Target, an HPt domain-containing protein from Arthrobacter: MQVLPLVDLAVLSELESQLNDPLPAKAFAGDYVAGFPERQLRLRDSVGGRDLPAALDAALSLRNASTMVGAARLAGLATDVLAAVGAADLETLRRLLPLVERCGLETVEDLRSGYLADAVIRLPQDRGGVSR

Starting minibinder, 74 residues: MSKIEKILEEIFEFLEKKLGVKLSDSQKNIIRKVFKDFDNMSPSIKKELYDNLVKIYGSMGEEFTKFVKEKFGL

Computed backbone of the complex, before any changes:
Amino acid sequence: MQVLPLVDLAVLSELESQLNDPLPAKAFAGDYVAGFPERQLRLRDSVGGRDLPAALDAALSLRNASTMVGAARLAGLATDVLAAVGAADLETLRRLLPLVERCGLETVEDLRSGYLADAVIRLPQDRGGVSR
Amino acid sequence: MSKIEKILEEIFEFLEKKLGVKLSDSQKNIIRKVFKDFDNMSPSIKKELYDNLVKIYGSMGEEFTKFVKEKFGL
Repeated sequence: MQVLPLVDLAVLSELESQLNDPLPAKAFAGDYVAGFPERQLRLRDSVGGRDLPAALDAALSLRNASTMVGAARLAGLATDVLAAVGAADLETLRRLLPLVERCGLETVEDLRSGYLADAVIRLPQDRGGVSR
Repeated sequence: MSKIEKILEEIFEFLEKKLGVKLSDSQKNIIRKVFKDFDNMSPSIKKELYDNLVKIYGSMGEEFTKFVKEKFGL
């Protein structure tokens, strides 16, 4: 049984290499971490409210951002959520949501303590508390 | 070739010209996966994908941003 890694760092390292600049990849990953609580809330609320169009958007947002940042395990779970939303399979959605939430917290912590800890994050979206 | 696949190839060519290097197959496949079924996505999700491309590659200049915006009708 093979489990996807929480974060496939090759995704971020290839971005840094292609751009010859670490900052865009760091900024994207920082934004992903900062925005994850809102993204998770949107998914939970849309599924809990049985709003299938909103749940589809929330699941696509999660899958797309996770794929682009290299959050492979969460991207896989988000793909499973997309399939369950498309099938209106509430039983599967109920089972998947806590898995997504736990995997998401682990993914965010792995990015924060690993990839993002290699440099000080001073970008506005990364600091979270930056006001106008 | 499907419409979205043709658009992505044009984006890859534009990026490779601006960067002066070839994008890896892995990076191209990431973008292809994310844009699968793009035509069926809501306008909100389509805009989000555009914003993500601009966030990552937009530091290369406004030319890329305008190119992508025109290709996606934004």

The site lay on the target's helices, combining nonpolar residues (Leu15, Leu19, Phe28, Leu60, Met68) with charged and polar ones (Glu14, Gln18, Arg39, Arg42, Asp57, Ser61). The binder met it mainly through helices 2 and 3. All structures were computed, so every binding effect is a prediction rather than a measurement. Each design changed the template, the best binder so far, and was compared with it.

## Position 45

Ile45, in helix 3, packed against target Asp57, Leu60 and Ser61. With Ile45 to Asn, predicted binding stayed level. Asn hydrogen-bonded to the backbone of target Asp57, perhaps making up for lost packing.

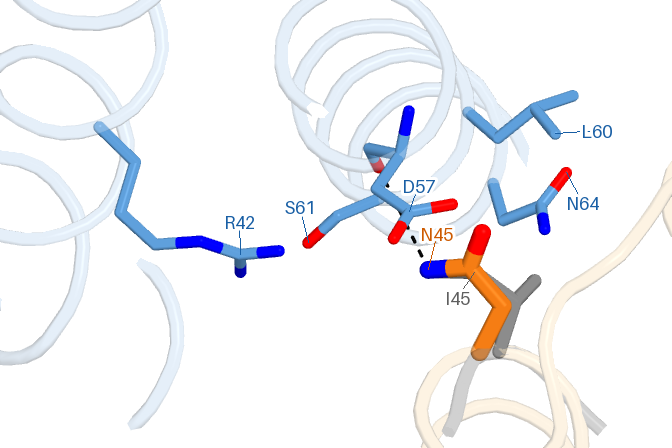
Ile45 to Asn near target Asp57, Leu60 and Ser61, with the old side chain gray, the new one orange and target residues blue. Each close-up shows one of several predicted models, with close polar atoms joined by dashes; some don't hold up in repeat predictions, and the text doesn't count them.

## Positions 19, 23, 48 and 56

This design combined Leu19 to Phe, Leu23 to Phe, Glu48 to Lys and Ile56 to Thr. The leucines had touched the target's own Leu19 and Gln18, respectively; Glu48 had engaged target Arg39 and Ser61, and Ile56 target Leu15 and Phe28. The variant was predicted to bind far worse. No reliable pose emerged, so contacts could not explain why.

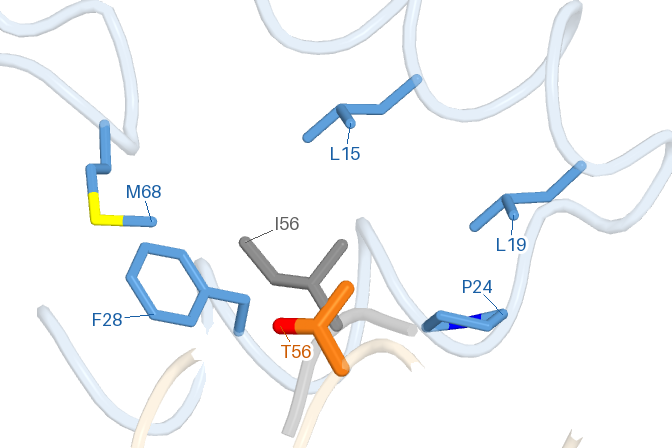
Ile56 to Thr, overlaid on the earlier pose, near target Leu15 and Phe28.

## Position 55

Lys55, in helix 3, lay against target Phe28 and formed a salt bridge with target Asp31. Lys55 to Tyr had no clear effect on modelled binding. Tyr kept both neighbors and hydrogen-bonded to target Asp31 and the Ala27 backbone, suggesting that the positive charge was dispensable.

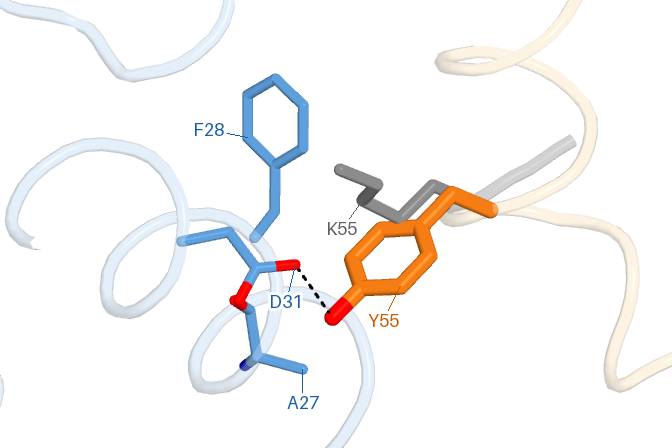
Lys55 to Tyr beside target Ala27, Phe28 and Asp31.

## Position 52

Asn52, in helix 3, rested on target Phe28 and Met68. For Asn52 to Ile, binding was expected to rise, and this became the template. Ile touched the same residues, while binder Ile31 also reached target Met68. A hydrocarbon probably suited these greasy neighbors better than an amide, which must shed water to be buried.

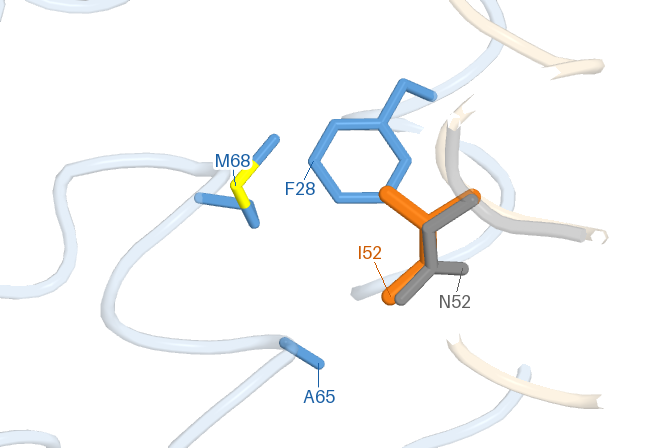
Asn52 to Ile among target Phe28, Ala65 and Met68.

## Position 48

Glu48, in helix 3, now paired with target Arg42 instead of Arg39 and hydrogen-bonded to target Ser61. Glu48 to Leu made the modelled binder stick far less tightly. Leu still touched Ser61 but could form neither polar bond, the likely cause of the drop.

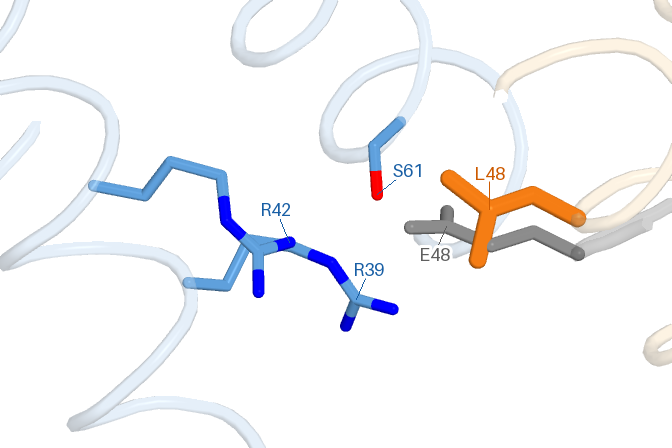
Glu48 to Leu near target Arg39, Arg42 and Ser61.

## Positions 34, 39, 52 and 68

The changes were Val34 to Ala, Asp39 to Glu, Ile52 to Asn and Val68 to Ala. Val34 had touched target Asn64, Thr67 and Met68, and Ile52 target Phe28 and Met68; the others had no steady contact. Predicted binding stayed level. Ala34 retained only target Met68, and Asn52 kept both neighbors. Other changes may have offset the loss of Ile52, which remained in the template.

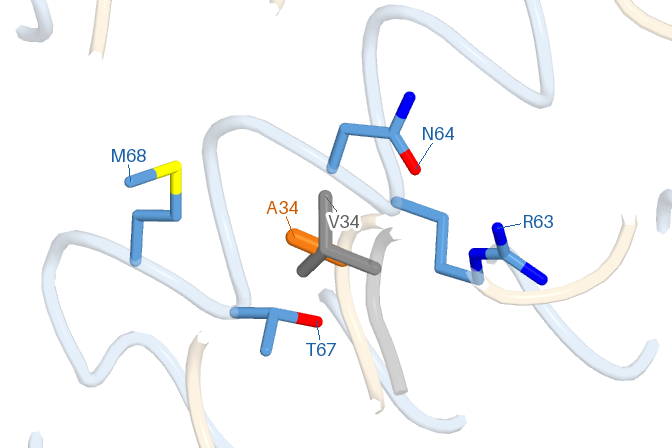
Val34 to Ala near target Asn64, Thr67 and Met68.

## Position 57

Tyr57, in helix 3, covered target Leu15 and Leu19. The Tyr57 to Arg variant was computed to bind far worse. Arg only grazed target Leu19, and nonpolar contacts elsewhere disappeared too. A flexible, charged chain was probably a poor substitute for a ring against leucines.

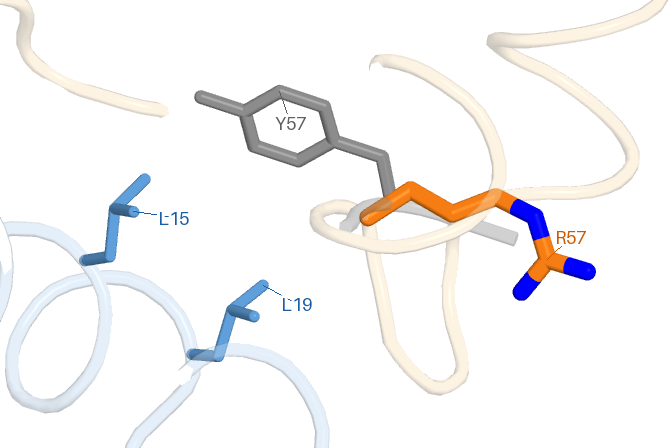
Tyr57 to Arg beside target Leu15 and Leu19.

## Positions 23, 26, 34 and 45

This design made Leu23 to Ile, Ser26 to Met, Val34 to Tyr and Ile45 to Arg. Leu23 and Ser26 had brushed target Gln18 and Glu14, respectively, while Val34 sat by target Met68 and Ile45 by target Leu60. The combination greatly weakened predicted binding. The binder took a different pose, with Tyr34 meeting target Asp21 and Pro24 and Arg45 lacking a steady partner. The larger side chains may not have fitted the original arrangement.

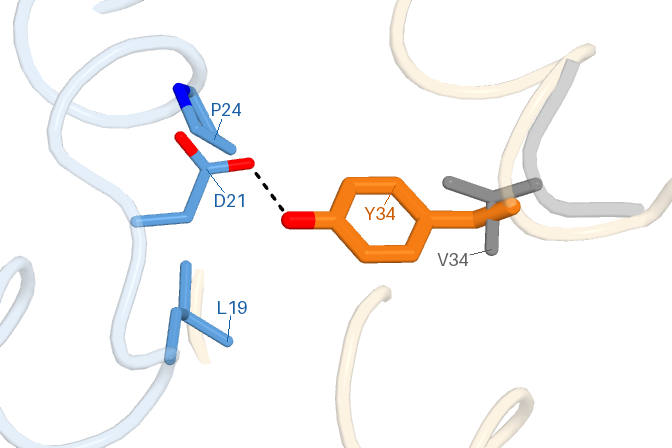
Val34 to Tyr near target Leu19, Asp21 and Pro24, with the old binder overlaid on the new pose.

## Positions 26, 27, 41 and 48

Here the changes were Ser26 to Asn, Gln27 to Arg, Met41 to Glu and Glu48 to Lys. Ser26 and Gln27 had lightly touched the region around target Glu14, Met41 lay on target Leu60, and Glu48 engaged target Arg42 and Ser61. Binding was expected to fall, and the template stayed. Asn26 hydrogen-bonded to target Glu14 and Arg27 met target Leu15, but Glu41 hardly reached target Leu60. Lys48 paired with target Asp57 yet sat near Arg42, so repulsion may have contributed.

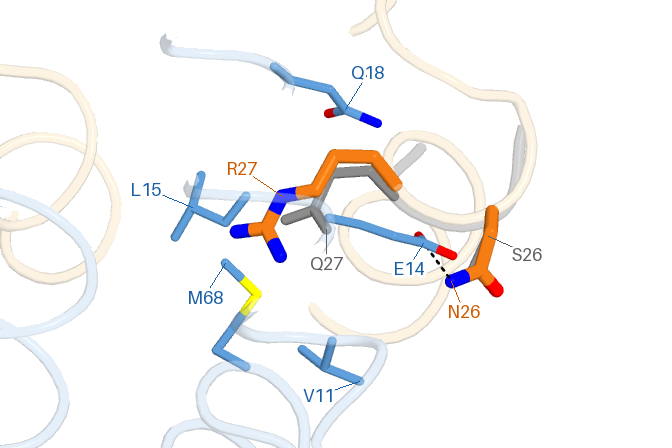
Gln27 to Arg and Ser26 to Asn near target Glu14, Leu15 and Gln18.

## Positions 45, 48, 49 and 56

Helix 3 received Ile45 to Val, Glu48 to Ile, Leu49 to Ala and Ile56 to Ala. The old residues had contacted, in order, target Leu60, Arg42, Asn64 and Phe28, among others. The resulting binder was predicted to stick far less tightly, and it found no dependable pose. Shrinking nonpolar side chains while removing the acid plausibly left too little to anchor the helix.

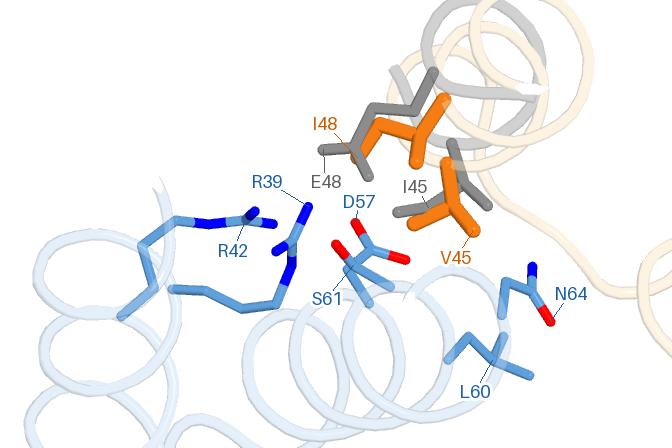
Ile45 to Val and Glu48 to Ile near target Arg42, Asp57, Leu60 and Ser61.

## Position 42

Ser42, in a loop, hydrogen-bonded to target Asp57. Given Ser42 to Asn, modelled binding stayed level. Asn kept that bond, apparently doing the same job.

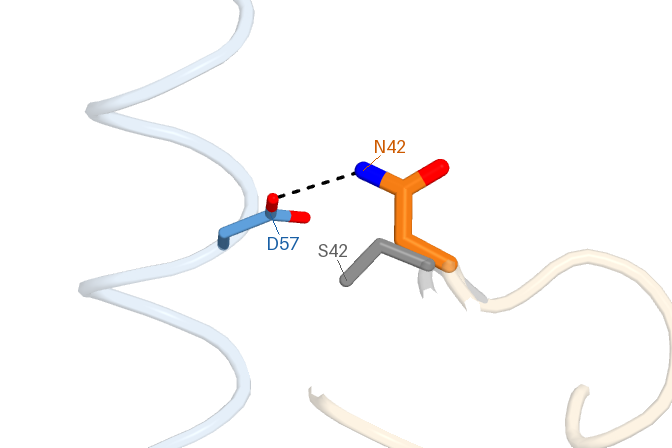
Ser42 to Asn beside target Asp57.

## Position 48 again

Glu48 still engaged target Arg42 and Ser61. The variant with Glu48 to Lys alone was predicted to bind far worse. Lys lost both bonds and put a positive charge near Arg42. Since neutral Leu had also fared badly, losing the acid's interactions probably mattered even without repulsion.

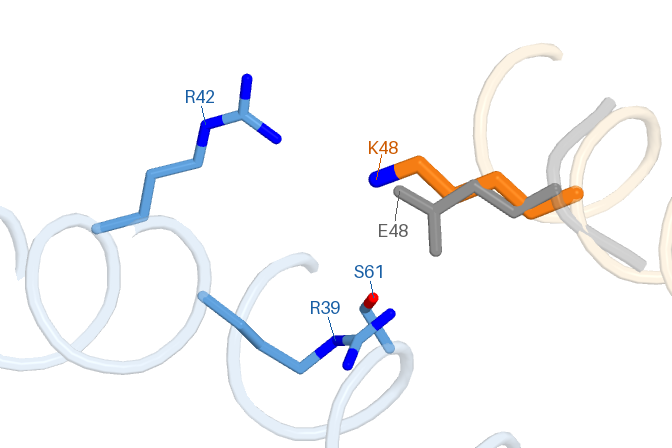
Glu48 to Lys near target Arg39, Arg42 and Ser61.

## Position 36

Lys36, in a loop, had no steady target contact. Lys36 to Glu had no clear effect on predicted binding. Glu found no partner either, which probably explained why the charge reversal was tolerated.

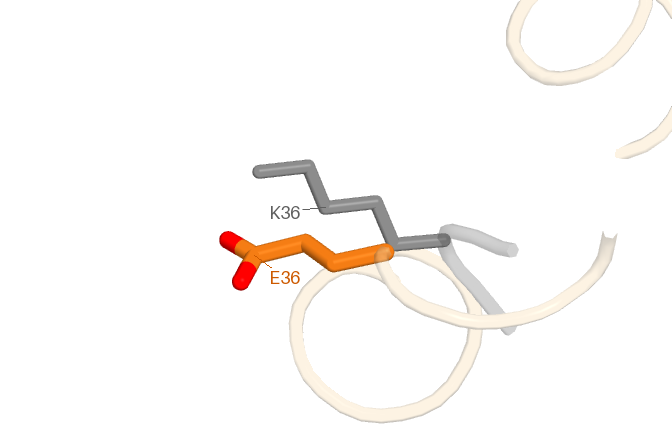
Lys36 to Glu, with no target residue close enough to draw.

## Position 41

Met41, in a loop, lay on target Leu60. For Met41 to Gln, binding was expected to hold. Gln made only glancing contact with Leu60, suggesting that this packing contributed little.

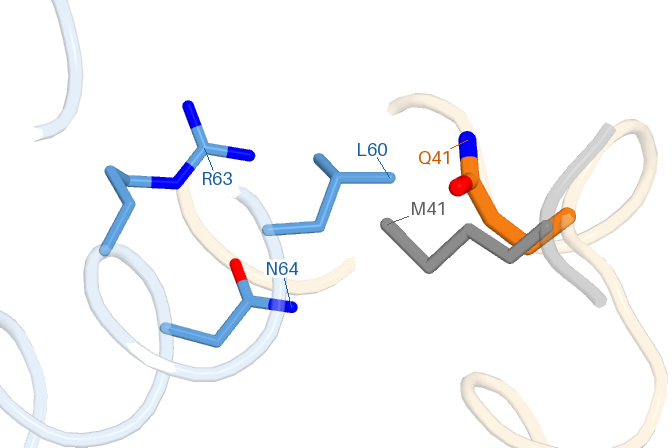
Met41 to Gln near target Leu60, Arg63 and Asn64.

## Positions 27, 34, 42 and 55

This design combined Gln27 to Thr, Val34 to Ala, Ser42 to His and Lys55 to Thr. Gln27 had skimmed target Val11, Glu14, Leu15 and Gln18, and Val34 touched target Asn64, Thr67 and Met68. Ser42 had bonded to target Asp57, and Lys55 to target Asp31. Together the changes made the modelled binder stick more tightly, and all four entered the template.

Thr27 hydrogen-bonded to target Glu14 and Gln18, Ala34 kept Val's neighbors, and the Lys36 backbone bonded to target Arg63. His42 only brushed target Asp57, while Thr55 gave up the salt bridge but stayed on target Ala27 and Phe28. New hydrogen bonds and a closer fit may have helped, though no change could be credited alone.

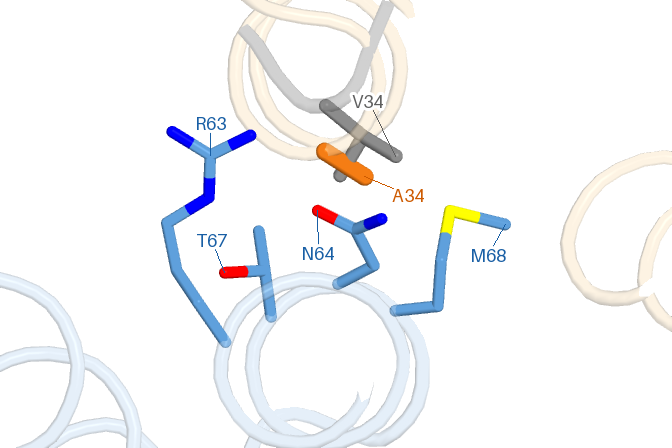
Val34 to Ala near target Arg63, Asn64, Thr67 and Met68.

## Positions 19, 41, 45 and 48

The changes were Leu19 to Phe, Met41 to Leu, Ile45 to Val and Glu48 to Met. The old residues had contacted, in order, target Leu19, Leu60, Asp57, and Arg42 with Ser61. Predicted binding dropped steeply, with no trustworthy pose to inspect. Losing Glu48 was a likely contributor, given the single changes there.

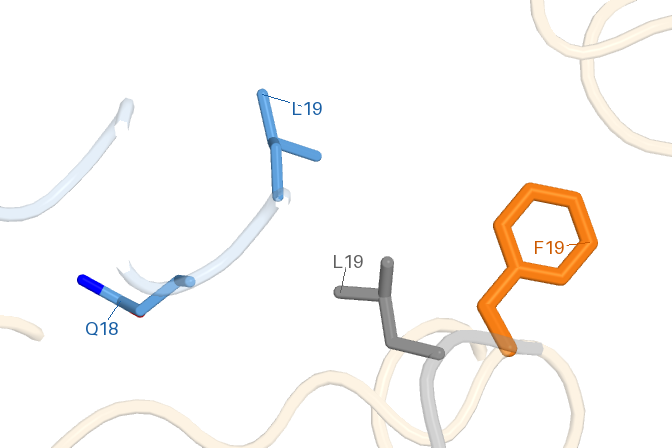
Binder Leu19 to Phe, overlaid on the earlier pose, near target Gln18 and Leu19.

## Positions 19, 34, 45 and 52

This design made Leu19 to Tyr, Ala34 to Val, Ile45 to Ser and Ile52 to Asp. Leu19 had touched target Leu19, Ala34 the patch around target Thr67, Ile45 target Asp57, and Ile52 target Phe28, Ala65 and Met68. The variant was computed to bind far worse. Val34 kept the same neighbors, but Tyr19 had no steady contact, Ser45 barely reached the target, and Asp52 retained only target Phe28. A charge on that nonpolar patch was one plausible cost.

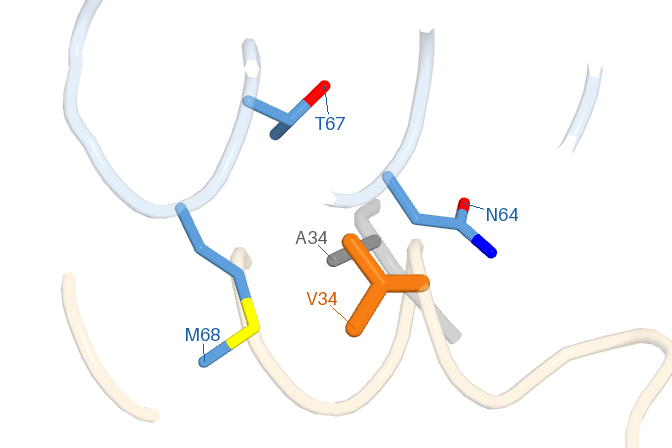
Ala34 to Val near target Asn64, Thr67 and Met68.

## Position 30

Ile30, in helix 2, packed against target Val11, Thr67 and Met68. Ile30 to Val left predicted binding about the same. Val reached the same residues, so the extra carbon seemed unnecessary.

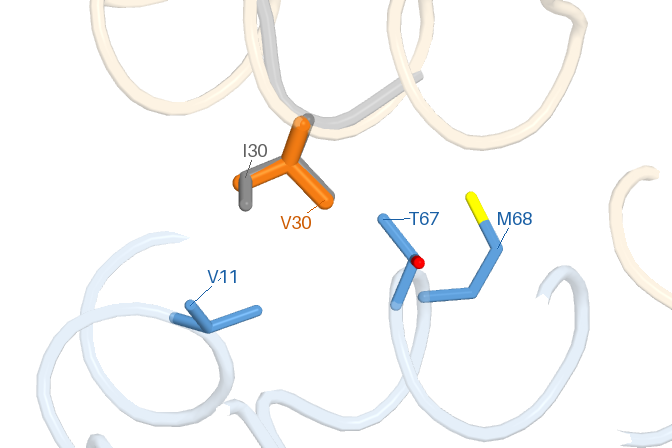
Ile30 to Val among target Val11, Thr67 and Met68.

## What the target favored

The best design carried Gln27 to Thr, Val34 to Ala, Ser42 to His, Asn52 to Ile and Lys55 to Thr. It had a confidently modelled interface and was predicted to bind far better than the start.

Final binder: MSKIEKILEEIFEFLEKKLGVKLSDSTKNIIRKAFKDFDNMHPSIKKELYDILVTIYGSMGEEFTKFVKEKFGL

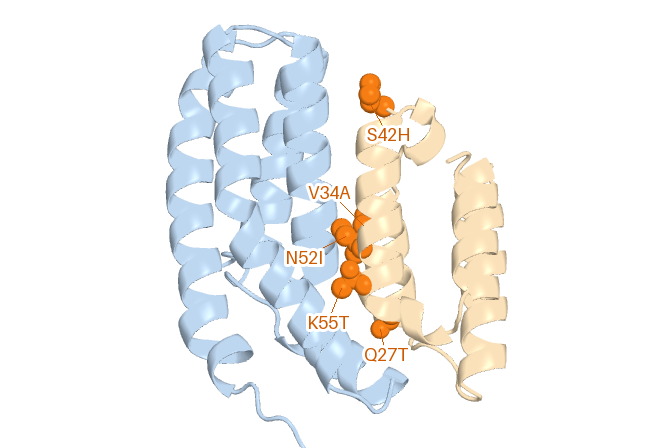
The final complex, with the target pale blue, the binder pale orange and side chains that differ from the start as orange spheres.

The predictions most clearly favored Glu at binder position 48, facing target Arg42 and Ser61, and Tyr at 57, against target Leu19. They also favored Ile at 52 on target Phe28 and Met68, supported by nonpolar packing from binder Leu19, Ile30, Leu49 and Ile56. Small residues at 27 and 34, with Thr27 bonding to target Glu14 and Gln18, were favored only as part of a combination. Binder positions 30, 36, 41, 42, 45 and 55 each tolerated the single change tried.

The predictions argued against a nonpolar or positive residue at 48 and Arg at 57. Less certainly, because they came with other changes, they disfavored Asp at 52, aromatic rings at 19 or 34, and trimming several helix 3 side chains at once.